The target is bacterial molybdopterin-guanine dinucleotide biosynthesis protein B.

Target sequence: MIKEARVIPVITIVGWSGSGKTTLLEKLIPELGRRGYRVATVKHHGGGFEMDREGKDTWRHRKAGAVCTVLSSPEQLALVRDMDHDASLDEIRLGFVHDADIILAEGFKSERMPKIEVFRGSPGMEPIFAASDELVAMVSDRPCETTAPCLGLDDIADLADLIESRFLAE

Starting nanobody, numbered sequentially along the chain: QVQLQESGGGLVQPGGSLRLSCAASGSTPKTQEYGWYRQPPGKQREWVATILEGGKKFYADSVKGRFAISRDNAKNTVYLQMNDLKPEDTAVYYCNAYRYAEASWGQGTQVTVSS

Predicted structure:
Amino acid sequence: MIKEARVIPVITIVGWSGSGKTTLLEKLIPELGRRGYRVATVKHHGGGFEMDREGKDTWRHRKAGAVCTVLSSPEQLALVRDMDHDASLDEIRLGFVHDADIILAEGFKSERMPKIEVFRGSPGMEPIFAASDELVAMVSDRPCETTAPCLGLDDIADLADLIESRFLAE
Amino acid sequence: QVQLQESGGGLVQPGGSLRLSCAASGSTPKTQEYGWYRQPPGKQREWVATILEGGKKFYADSVKGRFAISRDNAKNTVYLQMNDLKPEDTAVYYCNAYRYAEASWGQGTQVTVSS
């Protein structure tokens, strides 16, 4: 029997620098996990990065010119590879993420994907996506006029209910 | 695809009440999220209320305590009971339904609150 290809849903977590995107993810990931969902994450970084520890064997391989290094153990796998372009969320979703029920992507605000915006009220700042058709929810410390449900910063169970209803119901 | 038809709009005095209905037909999934949205004159469409398949409800702050969303699954109909209406509630009201993160929209019903 041929198994059907499955496309893992992606939601981007967006907002201004310092709005609390990572803090929201730190709460949302365990809540979805508690409900039995396997969560994968993707983060866009506009500059260079180093995830491997300096001096480790794989770090040394990469500095010597390896275009792809893999560290494998019985329980984990880590991969660092050179890219000749800035990968899209679709490329990452289809090519690199497996065995997950949902992808939560921090950043990628220019991608045309469902979005959760985190907004903390600050002088002179306005939400970026309050009028966007792609907005799934606004998560904020204040009331907001948006095209999507608006939830508080600590309303994690409610946010997970919405995500489950919209993306994870069969 | 689900097809949505709103009804129940009209002209009402401030402080009055209206009940909007949204009838769903077509290929309706067993689990369905429904929402009410409104577009005031000259403004962008804004969220009003959401009801999940299990009955959990969310409201915009501007309508909490005045509006109540409900559903009748036997009739595939969603309702918005609107009480203590104010001039700022004047808008075209739309219902929507989500399936697999895609929304279907009704054509809207006009609510006008004027003295």

All structures and outcomes here are computed predictions, and experiments might show different effects on binding.

The first step puts phenylalanine in place of Leu52 and glycine in place of Lys56 in the binder's CDR2, with glutamine in place of Ala101 in CDR3. The variant ranks far lower than the start and is discarded. Originally, Leu52 rests against the target's Asp161 and Ser165, Lys56 forms salt bridges with its Asp158 and Asp161, and Ala101 shares a backbone hydrogen bond with its Arg166. The variant cannot be placed reliably. Glycine cannot form those salt bridges, a plausible but unisolated cause.

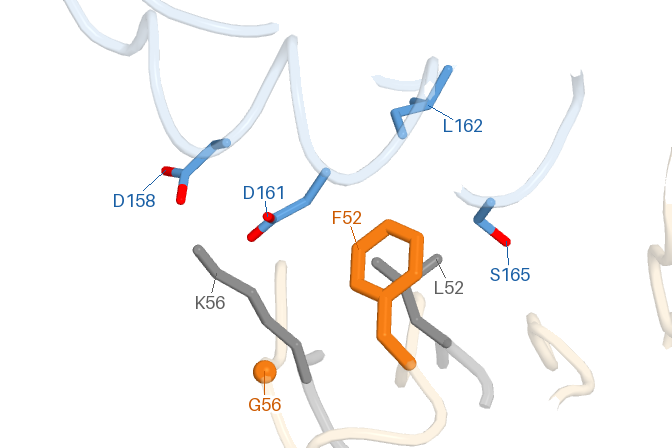
Phenylalanine for Leu52 and glycine for Lys56 near target Asp158, Asp161, Leu162 and Ser165, with old side chains gray, new ones orange and target residues blue. Dashes in these pictures mark polar contacts in a single prediction; the description keeps to bonds found in a majority of the models.

Step two tries valine in place of Thr31 in CDR1. It scores above the start and becomes the best design so far. Neither residue touches the target consistently, so local contacts do not explain the gain. The effect may be indirect: binder Trp47 now meets target Cys150, binder Tyr98 hydrogen-bonds to target Arg166, and binder Tyr100 reaches target Ala169.

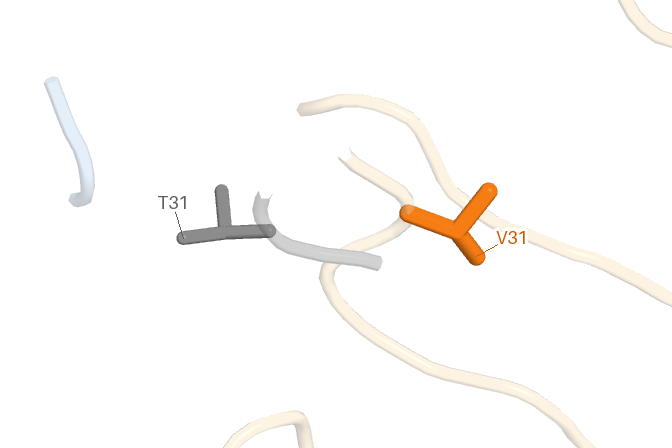
Valine for Thr31, with the old binder overlaid on the new pose and no target residue close enough to draw.

Step three introduces aspartate in place of Glu33 (CDR1), lysine in place of Phe58 (CDR2) and methionine in place of Tyr100 (CDR3). By the score, it is inferior to the best design so far. Aspartate preserves a salt bridge to target Arg166. Lysine pairs with the target's Asp158 and Asp161 but gives up nonpolar contact with its Leu151, while methionine loses tyrosine's contacts with target Ala169 and Glu170. The added charge pairs apparently fail to offset the other changes.

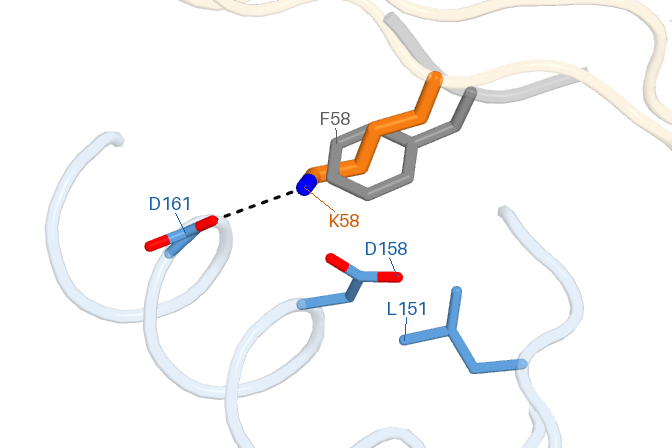
Lysine for Phe58, beside target Leu151, Asp158 and Asp161.

With alanine in place of Leu52 and tryptophan in place of Tyr98 in CDR3, step four scores far below the best design so far. No dependable complex emerges. Alanine may be too short to cover target Asp161 and Ser165 as leucine does, but the ring against target Arg166 changes too, so this step cannot separate the effects.

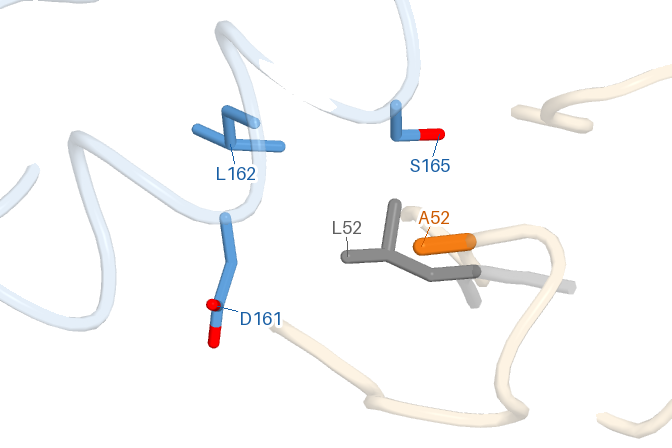
Alanine for Leu52, near target Asp161, Leu162 and Ser165.

Step five puts alanine in place of Tyr98 and phenylalanine in place of Tyr100, and ranks far lower. The two binder tyrosines hydrogen-bond to target Arg166 and the backbone of target Glu170, respectively. Removing both hydroxyls and one ring may leave CDR3 poorly supported, although the modelled arrangement is too uncertain to confirm this.

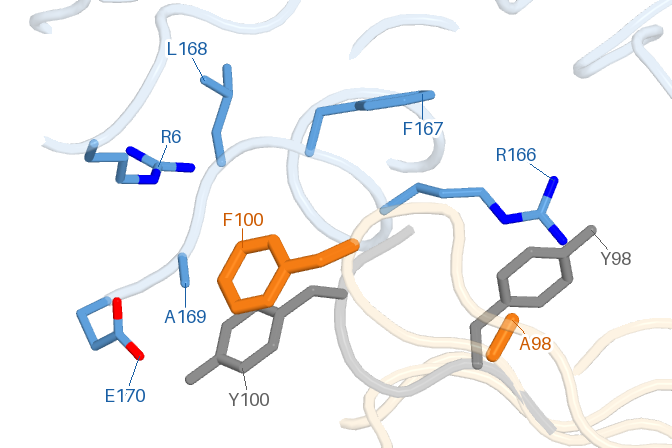
Alanine for Tyr98 and phenylalanine for Tyr100, alongside target Arg166 through Glu170.

Step six combines arginine in place of Gln32 in CDR1 with tryptophan in place of Tyr98. The pair is superior by the score, and both are carried forward with Val31. Where Gln32 made a backbone hydrogen bond to target Ser165, the longer arginine lies against target Ala169 and bonds to its backbone. Tryptophan loses tyrosine's hydrogen bond but still rests on target Arg166, whose flat charged group suits a broad aromatic ring. Binder Glu33 also gains packing against that arginine, while binder Leu52 leaves target Ser165. Neither substitution can be credited alone.

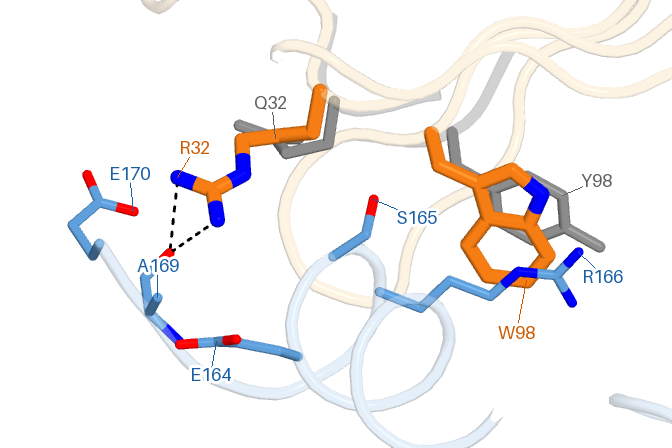
Arginine for Gln32 and tryptophan for Tyr98, with target Ser165, Arg166 and Ala169.

In step seven, phenylalanine in place of Leu52 accompanies glutamate in place of Arg99 in CDR3. The result ranks far lower than the new best design so far. Phenylalanine adds target Leu162 to the existing Asp161 contact, but binder Glu33 loses its packing on target Arg166. Neither residue at position 99 holds a steady contact, leaving the size of the drop unexplained.

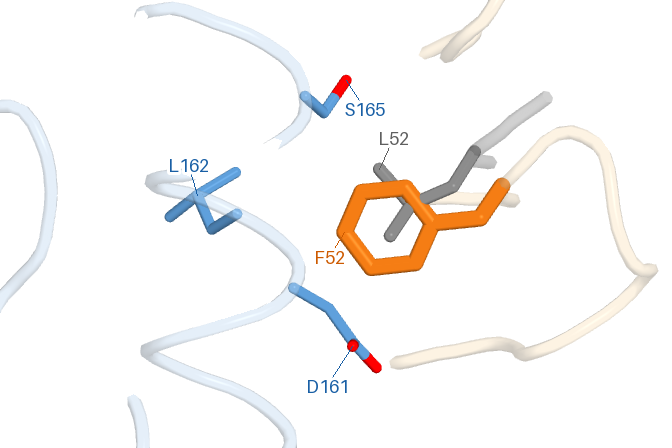
Phenylalanine for Leu52, facing target Asp161, Leu162 and Ser165.

Step eight tests phenylalanine in place of Leu52 alone. It scores below the best design so far, so leucine stays. The ring spans target Asp161, Leu162 and Ser165, where leucine touches only Asp161, yet binder Glu33 again loses its packing on target Arg166. In this background, the larger side chain may disturb a neighboring fit.

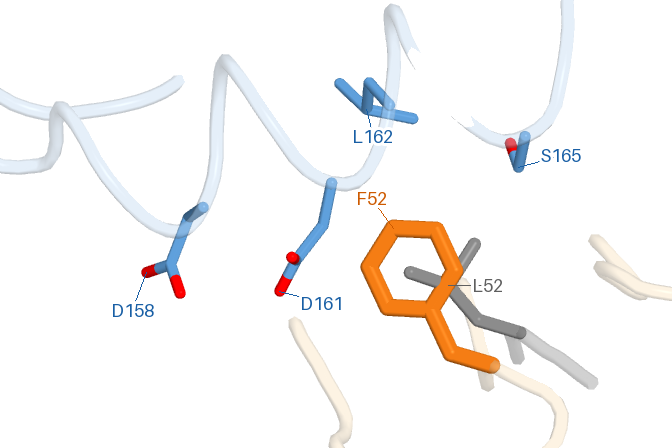
Phenylalanine for Leu52, among target Asp158, Asp161, Leu162 and Ser165.

Isoleucine in place of Leu52 and glutamate in place of Tyr100 make up step nine, which is inferior by the score. Isoleucine and binder Arg32 both gain contact with target Ser165. Glutamate, however, loses tyrosine's hydrogen bond to target Glu170 and only grazes target Arg166. An acid may be a poor partner for Glu170, though isoleucine could share the blame.

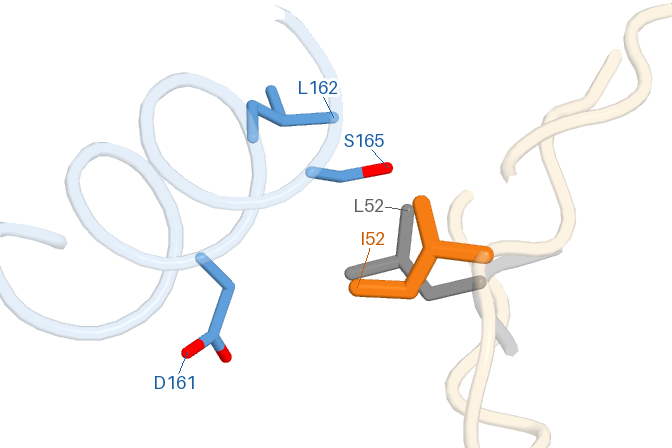
Isoleucine for Leu52, beside target Asp161, Leu162 and Ser165.

Step ten brings phenylalanine in place of Leu52, leucine in place of Phe58 and valine in place of Tyr100. The combination ranks higher and becomes the best design so far. Phe52 covers the target's Asp161, Leu162 and Ser165, while Leu58 keeps contact with its Asp158 but releases its Leu151 and Leu162. Valine gives up the bond to target Glu170 and merely brushes the preceding residues, and binder Arg32 settles against target Ser165.

Since Phe52 alone was unfavorable, its companions evidently matter. Perhaps shrinking position 58 makes room for the new ring near target Leu162, but valine's contribution cannot be separated.

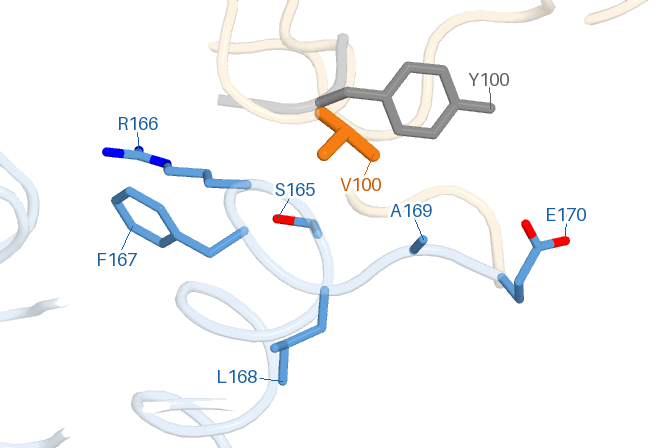
Valine for Tyr100, along target Ser165 through Glu170.

Step eleven uses aspartate in place of Glu33, leucine in place of Thr50 in CDR2 and arginine in place of Leu58. It scores below the best design so far. Aspartate retains the bonds to target Ser165 and Arg166, leucine makes fuller contact with target Pro149, and arginine adds a salt bridge to target Asp158. These seemingly favorable contacts do not account for the decline.

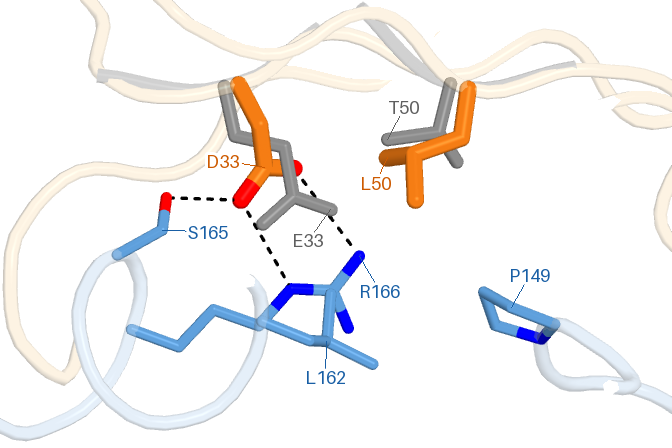
Aspartate for Glu33 and leucine for Thr50, with target Pro149, Leu162, Ser165 and Arg166.

Step twelve has glutamate in place of Arg32, asparagine in place of Glu33 and methionine in place of Leu58. It is far inferior by the score, and its position on the target is uncertain. Neutral asparagine cannot keep the salt bridge to target Arg166, and glutamate cannot donate arginine's hydrogen bond to the backbone of target Leu168. Either loss could contribute.

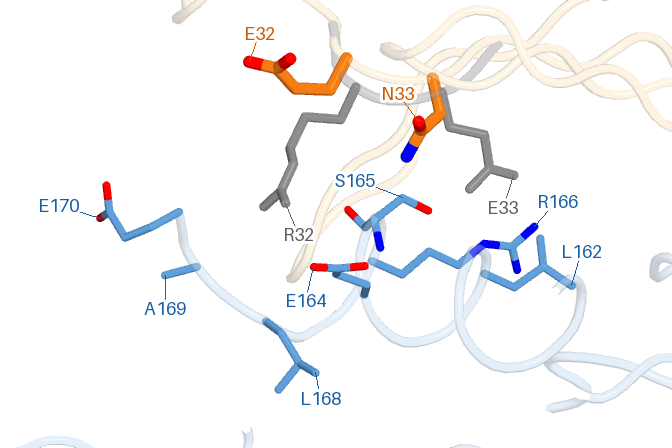
Glutamate for Arg32 and asparagine for Glu33, overlaid on the earlier pose near target Ser165, Arg166 and Leu168.

Arginine in place of Phe52 is the only substitution in step thirteen, and the design ranks far lower. Arginine forms salt bridges with the target's Asp158 and Asp161 but abandons its Leu162 and Ser165, and binder Arg32 loses its bond to target Leu168. Binder Lys56 already pairs with both aspartates in the best design so far, so another positive charge probably adds less than the ring's packing did.

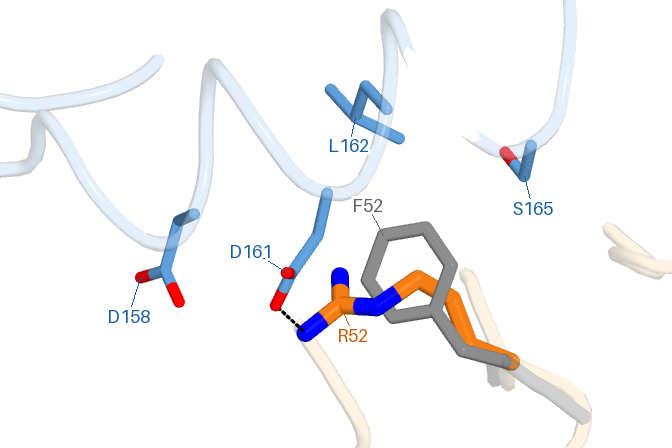
Arginine for Phe52, near target Asp158, Asp161, Leu162 and Ser165.

Step fourteen joins histidine in place of Arg32, arginine in place of Phe52 and tyrosine in place of Trp98. This variant scores far below the best design so far and yields no trustworthy pose. Arg52 was already costly alone and may suffice as an explanation, though the binder's contacts with target Leu168 and Arg166 could also suffer.

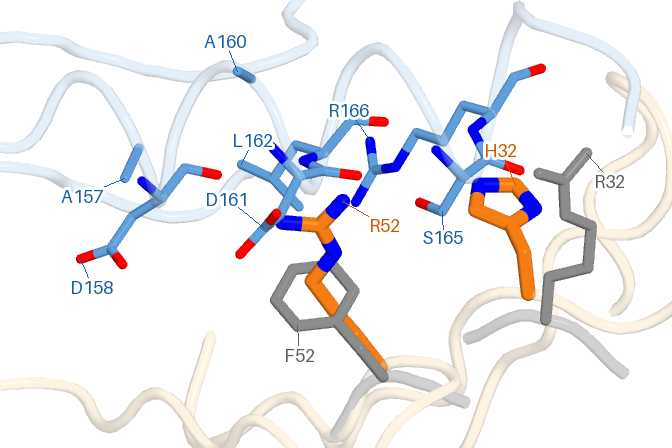
Arginine for Phe52 and histidine for Arg32, overlaid on the earlier pose near target Asp161, Leu162, Ser165 and Arg166.

In step fifteen, asparagine in place of Glu53 in CDR2 and glutamate in place of Arg99 leave the ranking essentially unchanged, and neither is kept. Position 53 has no lasting target contact, and position 99 only skims target Ser165 and Arg166, before and after. Such peripheral positions may tolerate changes of charge, at least in this combination.

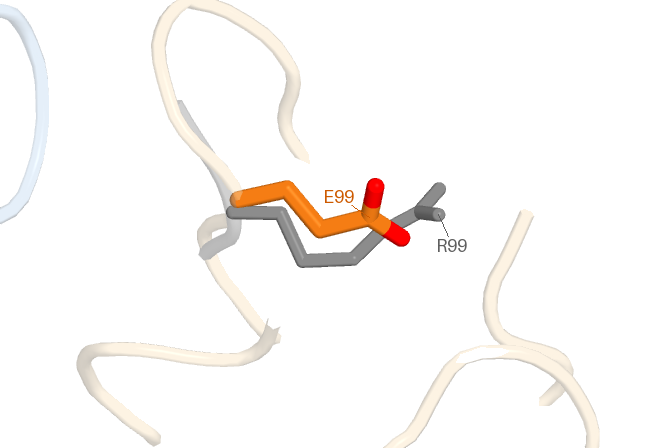
Glutamate for Arg99, with no target residue near enough to show.

Step sixteen puts asparagine in place of both Arg32 and Glu33. The variant ranks far lower and cannot be positioned with confidence. The original pair engages target Ser165, Arg166 and Leu168, and two shorter, neutral side chains probably lack the reach and charge to do the same.

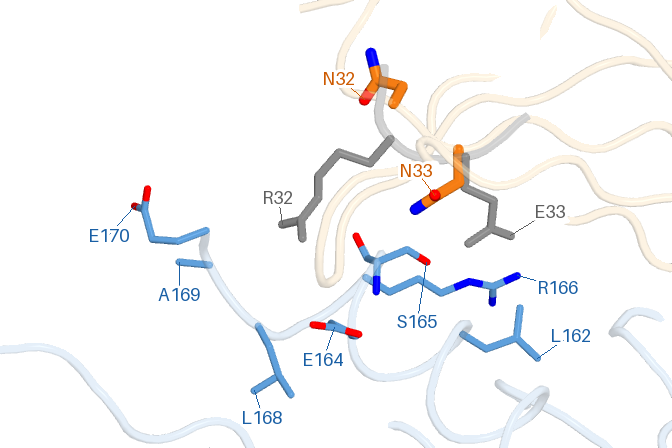
Asparagine for Arg32 and Glu33, overlaid on the earlier pose beside target Ser165, Arg166 and Leu168.

The best design overall comes from step ten and ranks far higher than the start, with a confidently predicted interface. It carries Val31, Arg32, Phe52, Leu58, Trp98 and Val100.

Final sequence: QVQLQESGGGLVQPGGSLRLSCAASGSTPKVREYGWYRQPPGKQREWVATIFEGGKKLYADSVKGRFAISRDNAKNTVYLQMNDLKPEDTAVYYCNAWRVAEASWGQGTQVTVSS

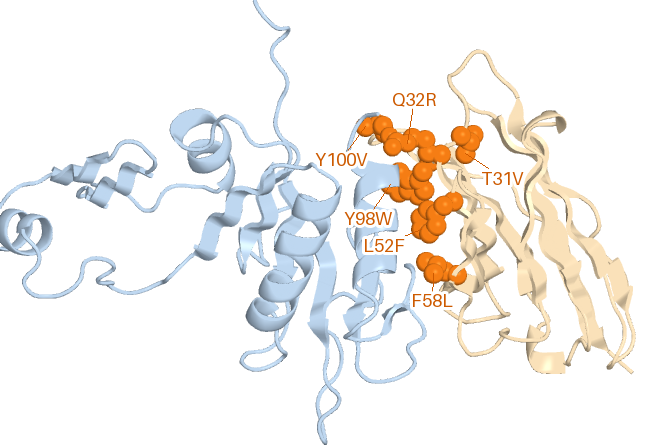
The final complex, with the target pale blue, the binder pale orange and side chains that differ from the start as orange spheres.

The predictions favor a binder that surrounds target Arg166 with an acid at position 33, an aromatic ring at 98 and a backbone hydrogen bond from Ala101. A long hydrogen-bond donor at 32 reaches the target backbone just beyond, and valine at 31 helps without steady contact. Along the target helix, the favored arrangement has binder Lys56 pairing with the two aspartates and hydrophobic residues at 52 and 58, with Phe52 favored only alongside Leu58 and Val100. In the binder's framework, Trp47, never varied, lies on target Ala148 and Pro149 and shares a backbone hydrogen bond with target Thr146.

The predictions disfavor arginine at 52, as well as combinations that neutralize position 33 or cut 52, 56 or 98 down to a tiny residue. Extra salt bridges to the target's aspartates are no dependable route to stronger predicted binding, especially when they displace nonpolar packing.